Interviewer: A phenylalanine on one of the target's helices stands out at this site, beside a strand bearing two glutamates. The target is a bacterial BMC domain-containing protein, and the binder is a helical minibinder of 94 residues.

The target sequence is: MEAAIGLIELCSVASGFETADAMLKMSGVELVEAHPVCPGKFIILVTGSLSNVESAMDKGIDIAGAFLVDTLTIPNIHGDVIRAVMGVSDVDEIDALGSVETTTVAACVVAADAARKRADVKLVEVRLAMGIGGKSFFTLTGEVGAVQTAVNAACKAASGEGIIIYKMVIPHVHPDLKKAIL

The starting binder is: SEEEELERLVRILKLALRRFRRYYRDPELRAYGLFILYNILYLLRGEGLMPERNVERMKNVALYALLGYTEEDRRFARRMVREVERIIRELEAQ

Co-folded model of the target and the binder:
Amino acid sequence: MEAAIGLIELCSVASGFETADAMLKMSGVELVEAHPVCPGKFIILVTGSLSNVESAMDKGIDIAGAFLVDTLTIPNIHGDVIRAVMGVSDVDEIDALGSVETTTVAACVVAADAARKRADVKLVEVRLAMGIGGKSFFTLTGEVGAVQTAVNAACKAASGEGIIIYKMVIPHVHPDLKKAIL
Amino acid sequence: SEEEELERLVRILKLALRRFRRYYRDPELRAYGLFILYNILYLLRGEGLMPERNVERMKNVALYALLGYTEEDRRFARRMVREVERIIRELEAQ
């Protein structure tokens, strides 16, 4: 898995498609996802070497212009965050469950990275704004103490008023919920 | 060991394919589902199990699905699901 990520959020869907295309043509980054999000925004997430990500981000910022809402570059992102965003996380069991929900896509990525780096937990899903009214969340699992530590670290990393919508830890997850989460 | 890595790959693929199906059948989440399918093919390319041309085509299908998801795109996505299922069966037989 590549070591860096670049994230761009725009307030124009049409500009989003144009921007994504230009970023992918500019350097050897790999697309993780690019799609509209509510309300009327667009996100683009790419991964690759730091130099390739920085080149793609520079191009994307230039093309986005006045439509640019937010950017994020994480030079040494934990690979499990990328895998969880990609839907290919390696999690087949749920022990304790933790989740953090954020108002912004960038905050969710930052929080998930901090959580995974802070404690021995597995990221189950990182969902960036799709089908949830422009909000983002992640879920993670592990031993209850580790899950609590990870959730606390995520919330510290995503600090700011109104950034964290909700956080929770469930020490003993109902079996039917485990199936829905996996 | 190599057997443990193979079992892990099969597990990842099965879970990812289930996530794809969950999102793909909801019209509002279909594009997200298609990105999951693209990411499955990307993973398989890294294992030497998926031709580059399929990964590139699936990427374009996912990226532009909200602008127009054609019958040809649907047929391709379905073919890729069948290819992933075939690969899983072959890996399990080893």

How certain are the answers about them?

Designer: Structures and binding effects alike are computed rather than measured, so they may be mistaken.

Interviewer: How does Y42→K, in the binder's second helix, change affinity for the target?

Designer: It probably raises it. The tyrosine lies against target E30 and M86, whereas the lysine hydrogen-bonds to the backbone of target L31. A slimmer, flexible polar side chain may suit this acidic spot better than a ring. This mutant becomes the best design so far.

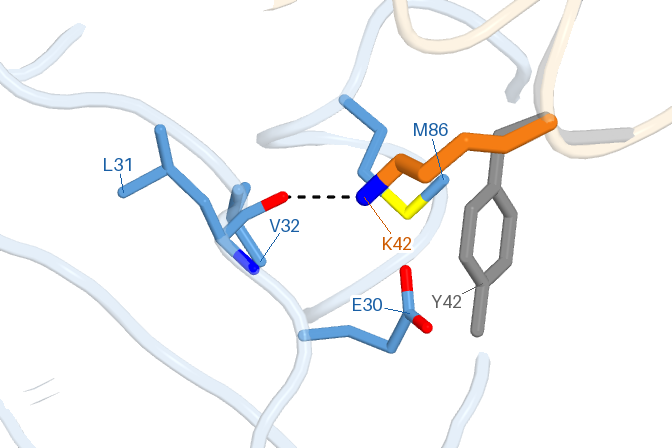
Binder Y42→K, with the old side chain gray, the new one orange, and target E30, L31, V32 and M86 blue. These views use one predicted model apiece and draw its polar contacts as dashes; a bond that most other predictions lack is treated as absent in the text.

Interviewer: I'm thinking about A31→I with Y32→K, in the same helix. Worth it?

Designer: Probably, yes; a gain in binding is predicted. Isoleucine reaches target M130, where alanine has no steady partner. Lysine gives up the tyrosine's contact with M130 for a salt bridge to target E33 and a hydrogen bond to the backbone of target V85. Either edit could be responsible, and both carry forward.

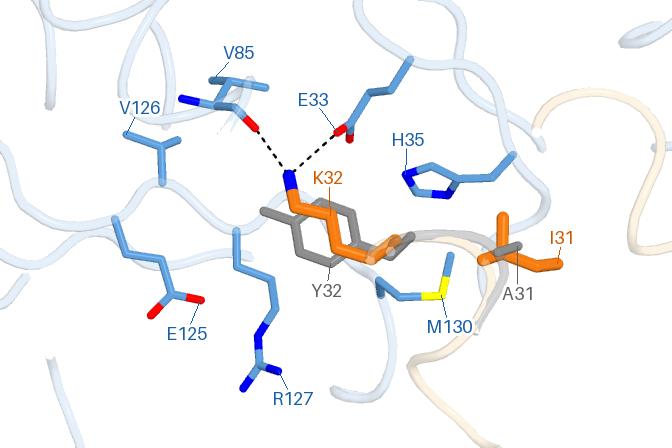
Binder A31→I and Y32→K near target E33, V85 and M130.

Interviewer: Would a mutant with A16→D in the first helix and L67→S in the third beat the best design so far?

Designer: Probably not; it is predicted to fall far short. Aspartate puts a charge against hydrophobic target V88, and serine loses the leucine's contact with target F17. Binder I12 also lets go of V88, and binder R19 of target S89. Polar groups at these greasy spots seem costly, though the blame can't be divided. Neither edit stays.

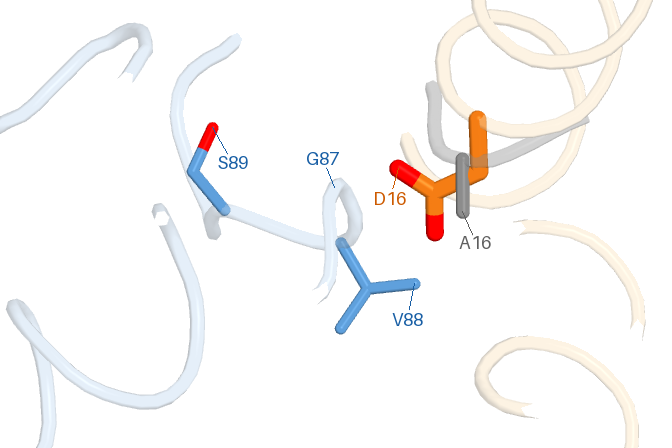
Binder A16→D beside target G87, V88 and S89.

Interviewer: What do I12→M and I31→R together do to affinity?

Designer: They probably lower it. In the first helix, methionine keeps the contact with target D90 but loses V88. Arginine still lies against target M130, bringing charge to a nonpolar contact. Binder L15 also leaves target V91, and binder N39 loses its hydrogen bond to the backbone of target V32. Either edit may be at fault, and both isoleucines remain.

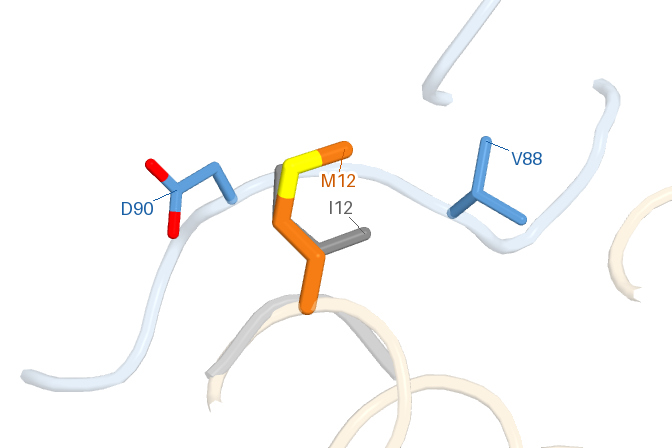
Binder I12→M with target V88 and D90.

Interviewer: Is L63→F, in the third helix, worth making?

Designer: Not for binding; no change is expected. Leucine only grazes target F17 and A34, while phenylalanine settles against both and target A20. The fuller contact brings no evident benefit, so leucine stays.

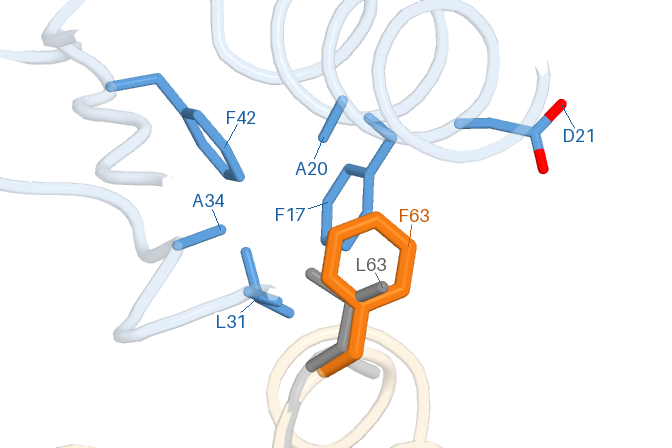
Binder L63→F among target F17, A20, D21 and A34.

Interviewer: If L15→V and I36→M were built together, would they outdo the best design so far?

Designer: Probably not; they'd be even. Valine only brushes target V91, where leucine rests on V91 and D92, and methionine has a lighter touch on target G87 than isoleucine. Binder R19 shifts from the target's G87 and S89 backbone to V124, and binder L43 meets target V88. These gains may offset the losses. Neither edit is kept.

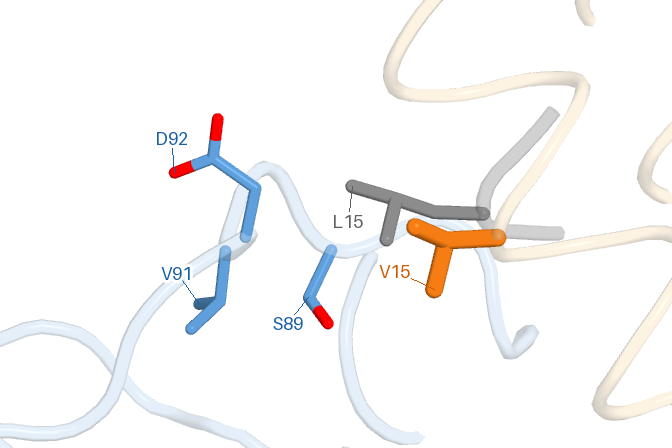
Binder L15→V near target S89, V91 and D92.

Interviewer: How does R8→K affect affinity?

Designer: It probably leaves it unchanged. Either side chain reaches from the first helix to target D90, and both are positive, so they seem interchangeable beside that acid. Arginine stays.

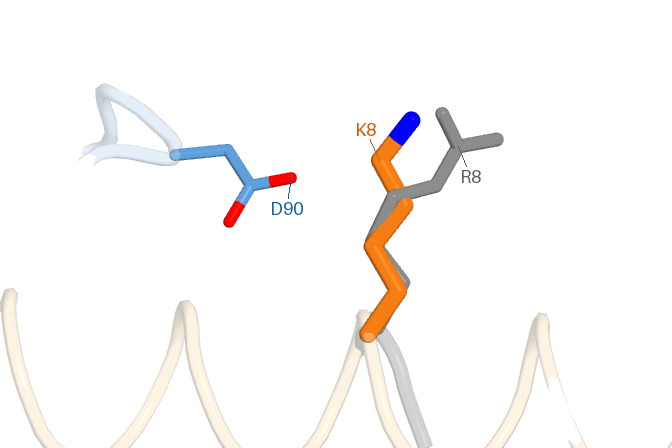
Binder R8→K beside target D90.

Interviewer: What about F35→M, in the second helix? Worth it?

Designer: Probably not; binding is predicted to fall. The ring spreads across target L31, E33, A34 and H35, while methionine holds only L31. Binder R22, Y38 and N39 also lose hydrogen bonds to the target's backbone. A broad, flat ring appears to cover this strand better than a flexible chain, and phenylalanine remains.

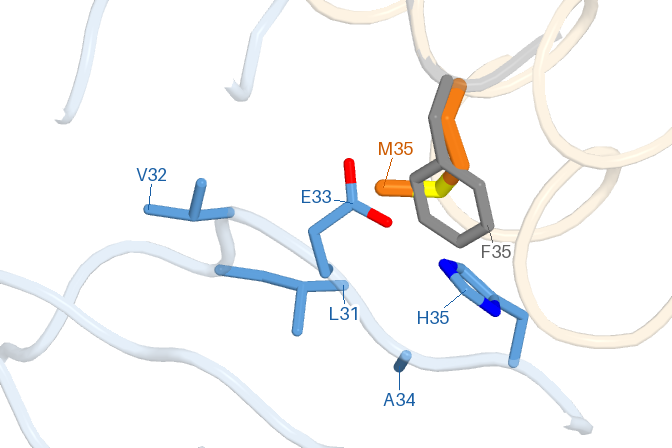
Binder F35→M along the target strand from L31 to H35.

Interviewer: Would a mutant carrying R11→V and K32→A bind better than the best design so far?

Designer: Probably not; it is expected to fall short. Valine still touches target D92 but loses the arginine's salt bridges to D90 and D92. Alanine meets target M130 but forfeits the lysine's links to target E33 and V85. Lost charge pairing is a plausible cause, though neither edit is isolated. Both are dropped.

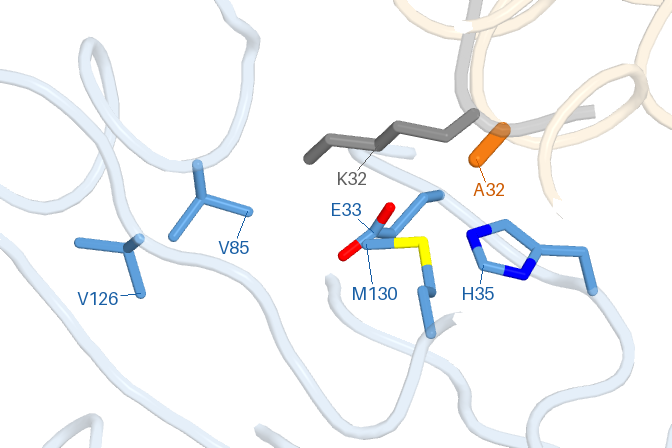
Binder K32→A with target E33, V85 and M130.

Interviewer: How does F35→Y change affinity?

Designer: Probably not at all. Tyrosine covers the same stretch of strand and adds a hydrogen bond to the backbone of target A34, while binder R22 and N39 lose bonds to the target's backbone. Set beside the methionine mutant, this suggests that the ring is what matters. Phenylalanine stays.

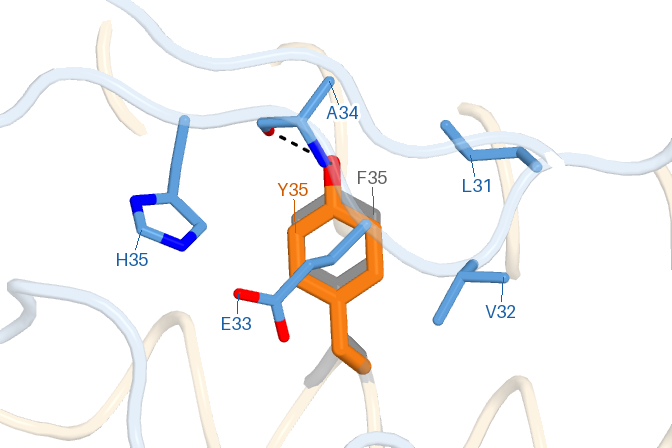
Binder F35→Y against target L31, E33, A34 and H35.

Interviewer: I'm considering L66→S, in the third helix. Is it worthwhile?

Designer: Probably, yes; binding is predicted to improve. Leucine touches target F17 and P36, and serine only P36. Meanwhile binder I31 gains target H35 and binder L63 settles on target A34, although binder N39 loses its bond to target V32. A smaller side chain may let its neighbours seat better. This is now the best design so far.

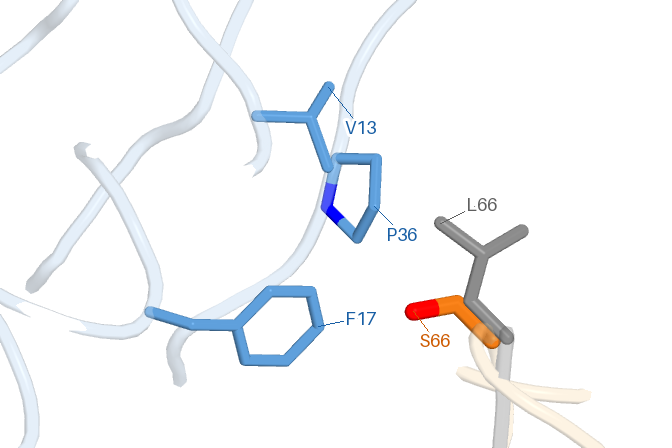
Binder L66→S near target V13, F17 and P36.

Interviewer: Would S66→A then beat that design?

Designer: Probably not; the two are modelled as level. Alanine touches target P36 just as serine does, which suggests that small size matters more than the hydroxyl. Serine carries on.

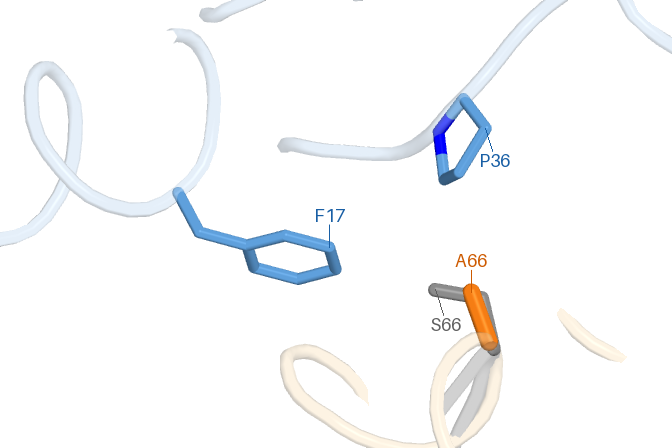
Binder S66→A with target F17 and P36.

Interviewer: What does R19→L, in the first helix, do to affinity?

Designer: It likely stays about the same. Leucine remains against target G87 but cannot make the arginine's hydrogen bonds to G87 and S89. Binder R22 trades the backbone of target L182 for a salt bridge with target E125, and binder L15 moves from target V91 and D92 to L182. That rearrangement may compensate. Arginine is retained.

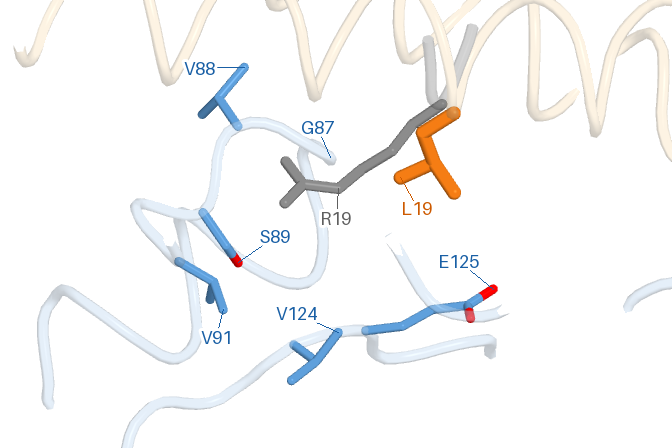
Binder R19→L near target G87, S89 and E125.

Interviewer: Is K42→Q worth a try?

Designer: Not for binding, which is expected to hold steady. In the best design so far, lysine has a salt bridge to target E30 as well as its bond to the backbone of target L31. Glutamine merely skims those residues and target M86. The earlier gain here may therefore owe more to removing tyrosine than to adding charge. Lysine stays.

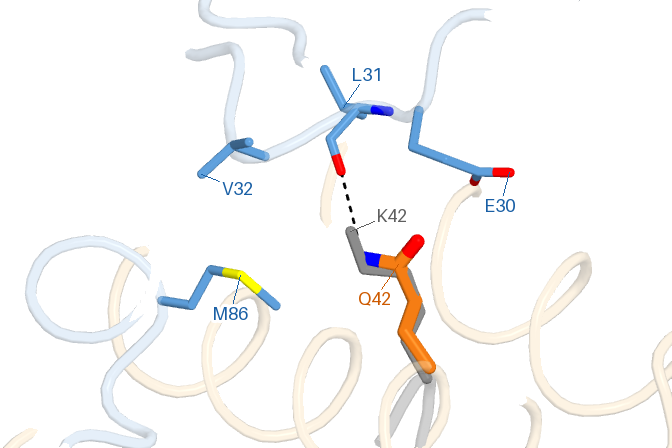
Binder K42→Q beside target E30, L31 and M86.

Interviewer: With serine now at binder position 66, would L63→F beat the best design so far?

Designer: Probably not; it is again a predicted tie. Leucine now rests on target A34, and the ring adds target F17 and A20. The contacts don't explain why that brings no gain. Leucine remains.

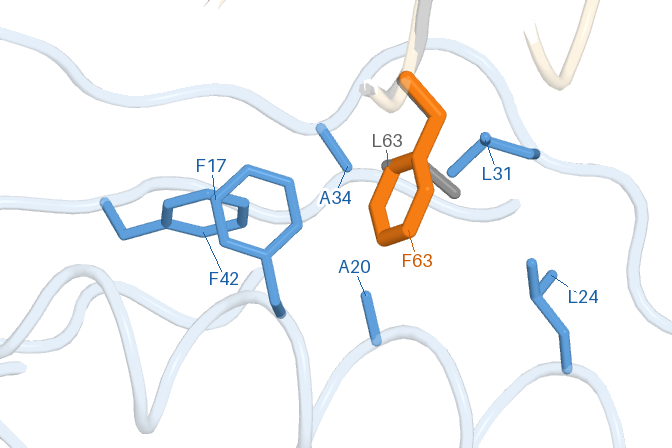
Binder L63→F among target F17, A20, L24 and A34.

Interviewer: How does R18→L, in the first helix, change affinity?

Designer: It probably makes no real difference. Arginine hydrogen-bonds to the backbone of target K179 and leans on target L182, whereas leucine finds no lasting partner. Binder L15 also loses target D92. These contacts seem dispensable, but the edit is not adopted.

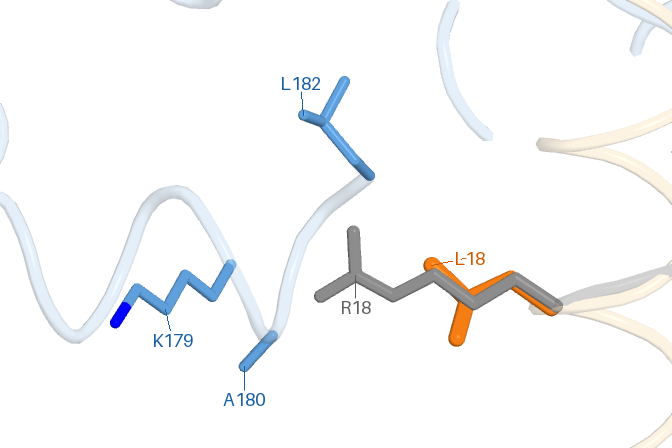
Binder R18→L near target K179, A180 and L182.

Interviewer: And I31→V together with L63→V? Worth it?

Designer: Not for binding; no change is predicted. Valine at binder position 31 keeps target H35 and M130, while valine at 63 touches target F17 instead of A34. Binder F35 loses target L31. The smaller hydrophobic pair seems tolerated, but neither edit carries forward.

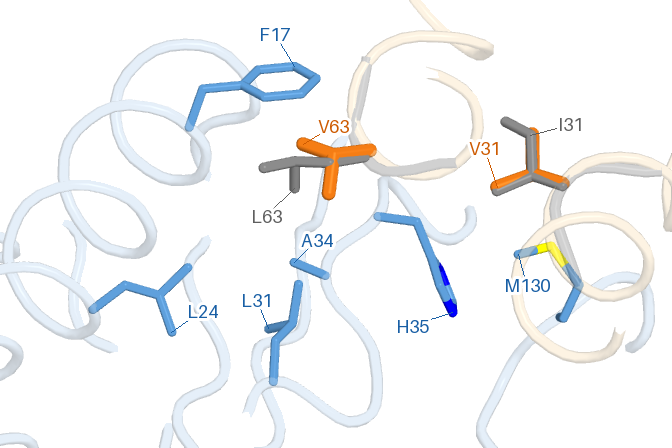
Binder I31→V and L63→V with target F17, A34, H35 and M130.

Interviewer: Which design comes out best overall?

Designer: The one with A31→I, Y32→K, Y42→K and L66→S. It is predicted to bind far better than the start, and its interface is modelled with confidence.

Its sequence is: SEEEELERLVRILKLALRRFRRYYRDPELRIKGLFILYNILKLLRGEGLMPERNVERMKNVALYASLGYTEEDRRFARRMVREVERIIRELEAQ

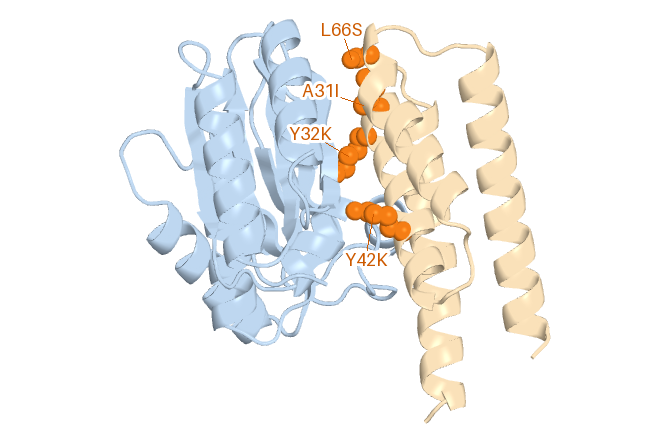
The whole final complex, with the target pale blue, the binder pale orange, and side chains that differ from the start as orange spheres.

Interviewer: So what does this target want from a binder?

Designer: The predictions favor an aromatic ring at binder position 35, phenylalanine or tyrosine, lying across the target strand from L31 to H35. They also favor a flexible polar residue at 42, lysine or glutamine, near target E30, and a small one at 66, serine or alanine, against target P36.

The paired edits give less certain guidance. They point to positive side chains at binder positions 11 and 32, the first facing target D90 and D92 and the second target E33. They also point to nonpolar ones at 12 and 16 against target V88, at 31 against target M130, and at 67 against target F17.

The predictions argue against losing the ring at 35, stripping away those salt bridges together, or putting polar groups on the hydrophobic contacts. Binder positions 8, 18, 19 and 63 tolerate the replacements tried, and extra contact alone, as phenylalanine makes at 63, does not promise better predicted binding.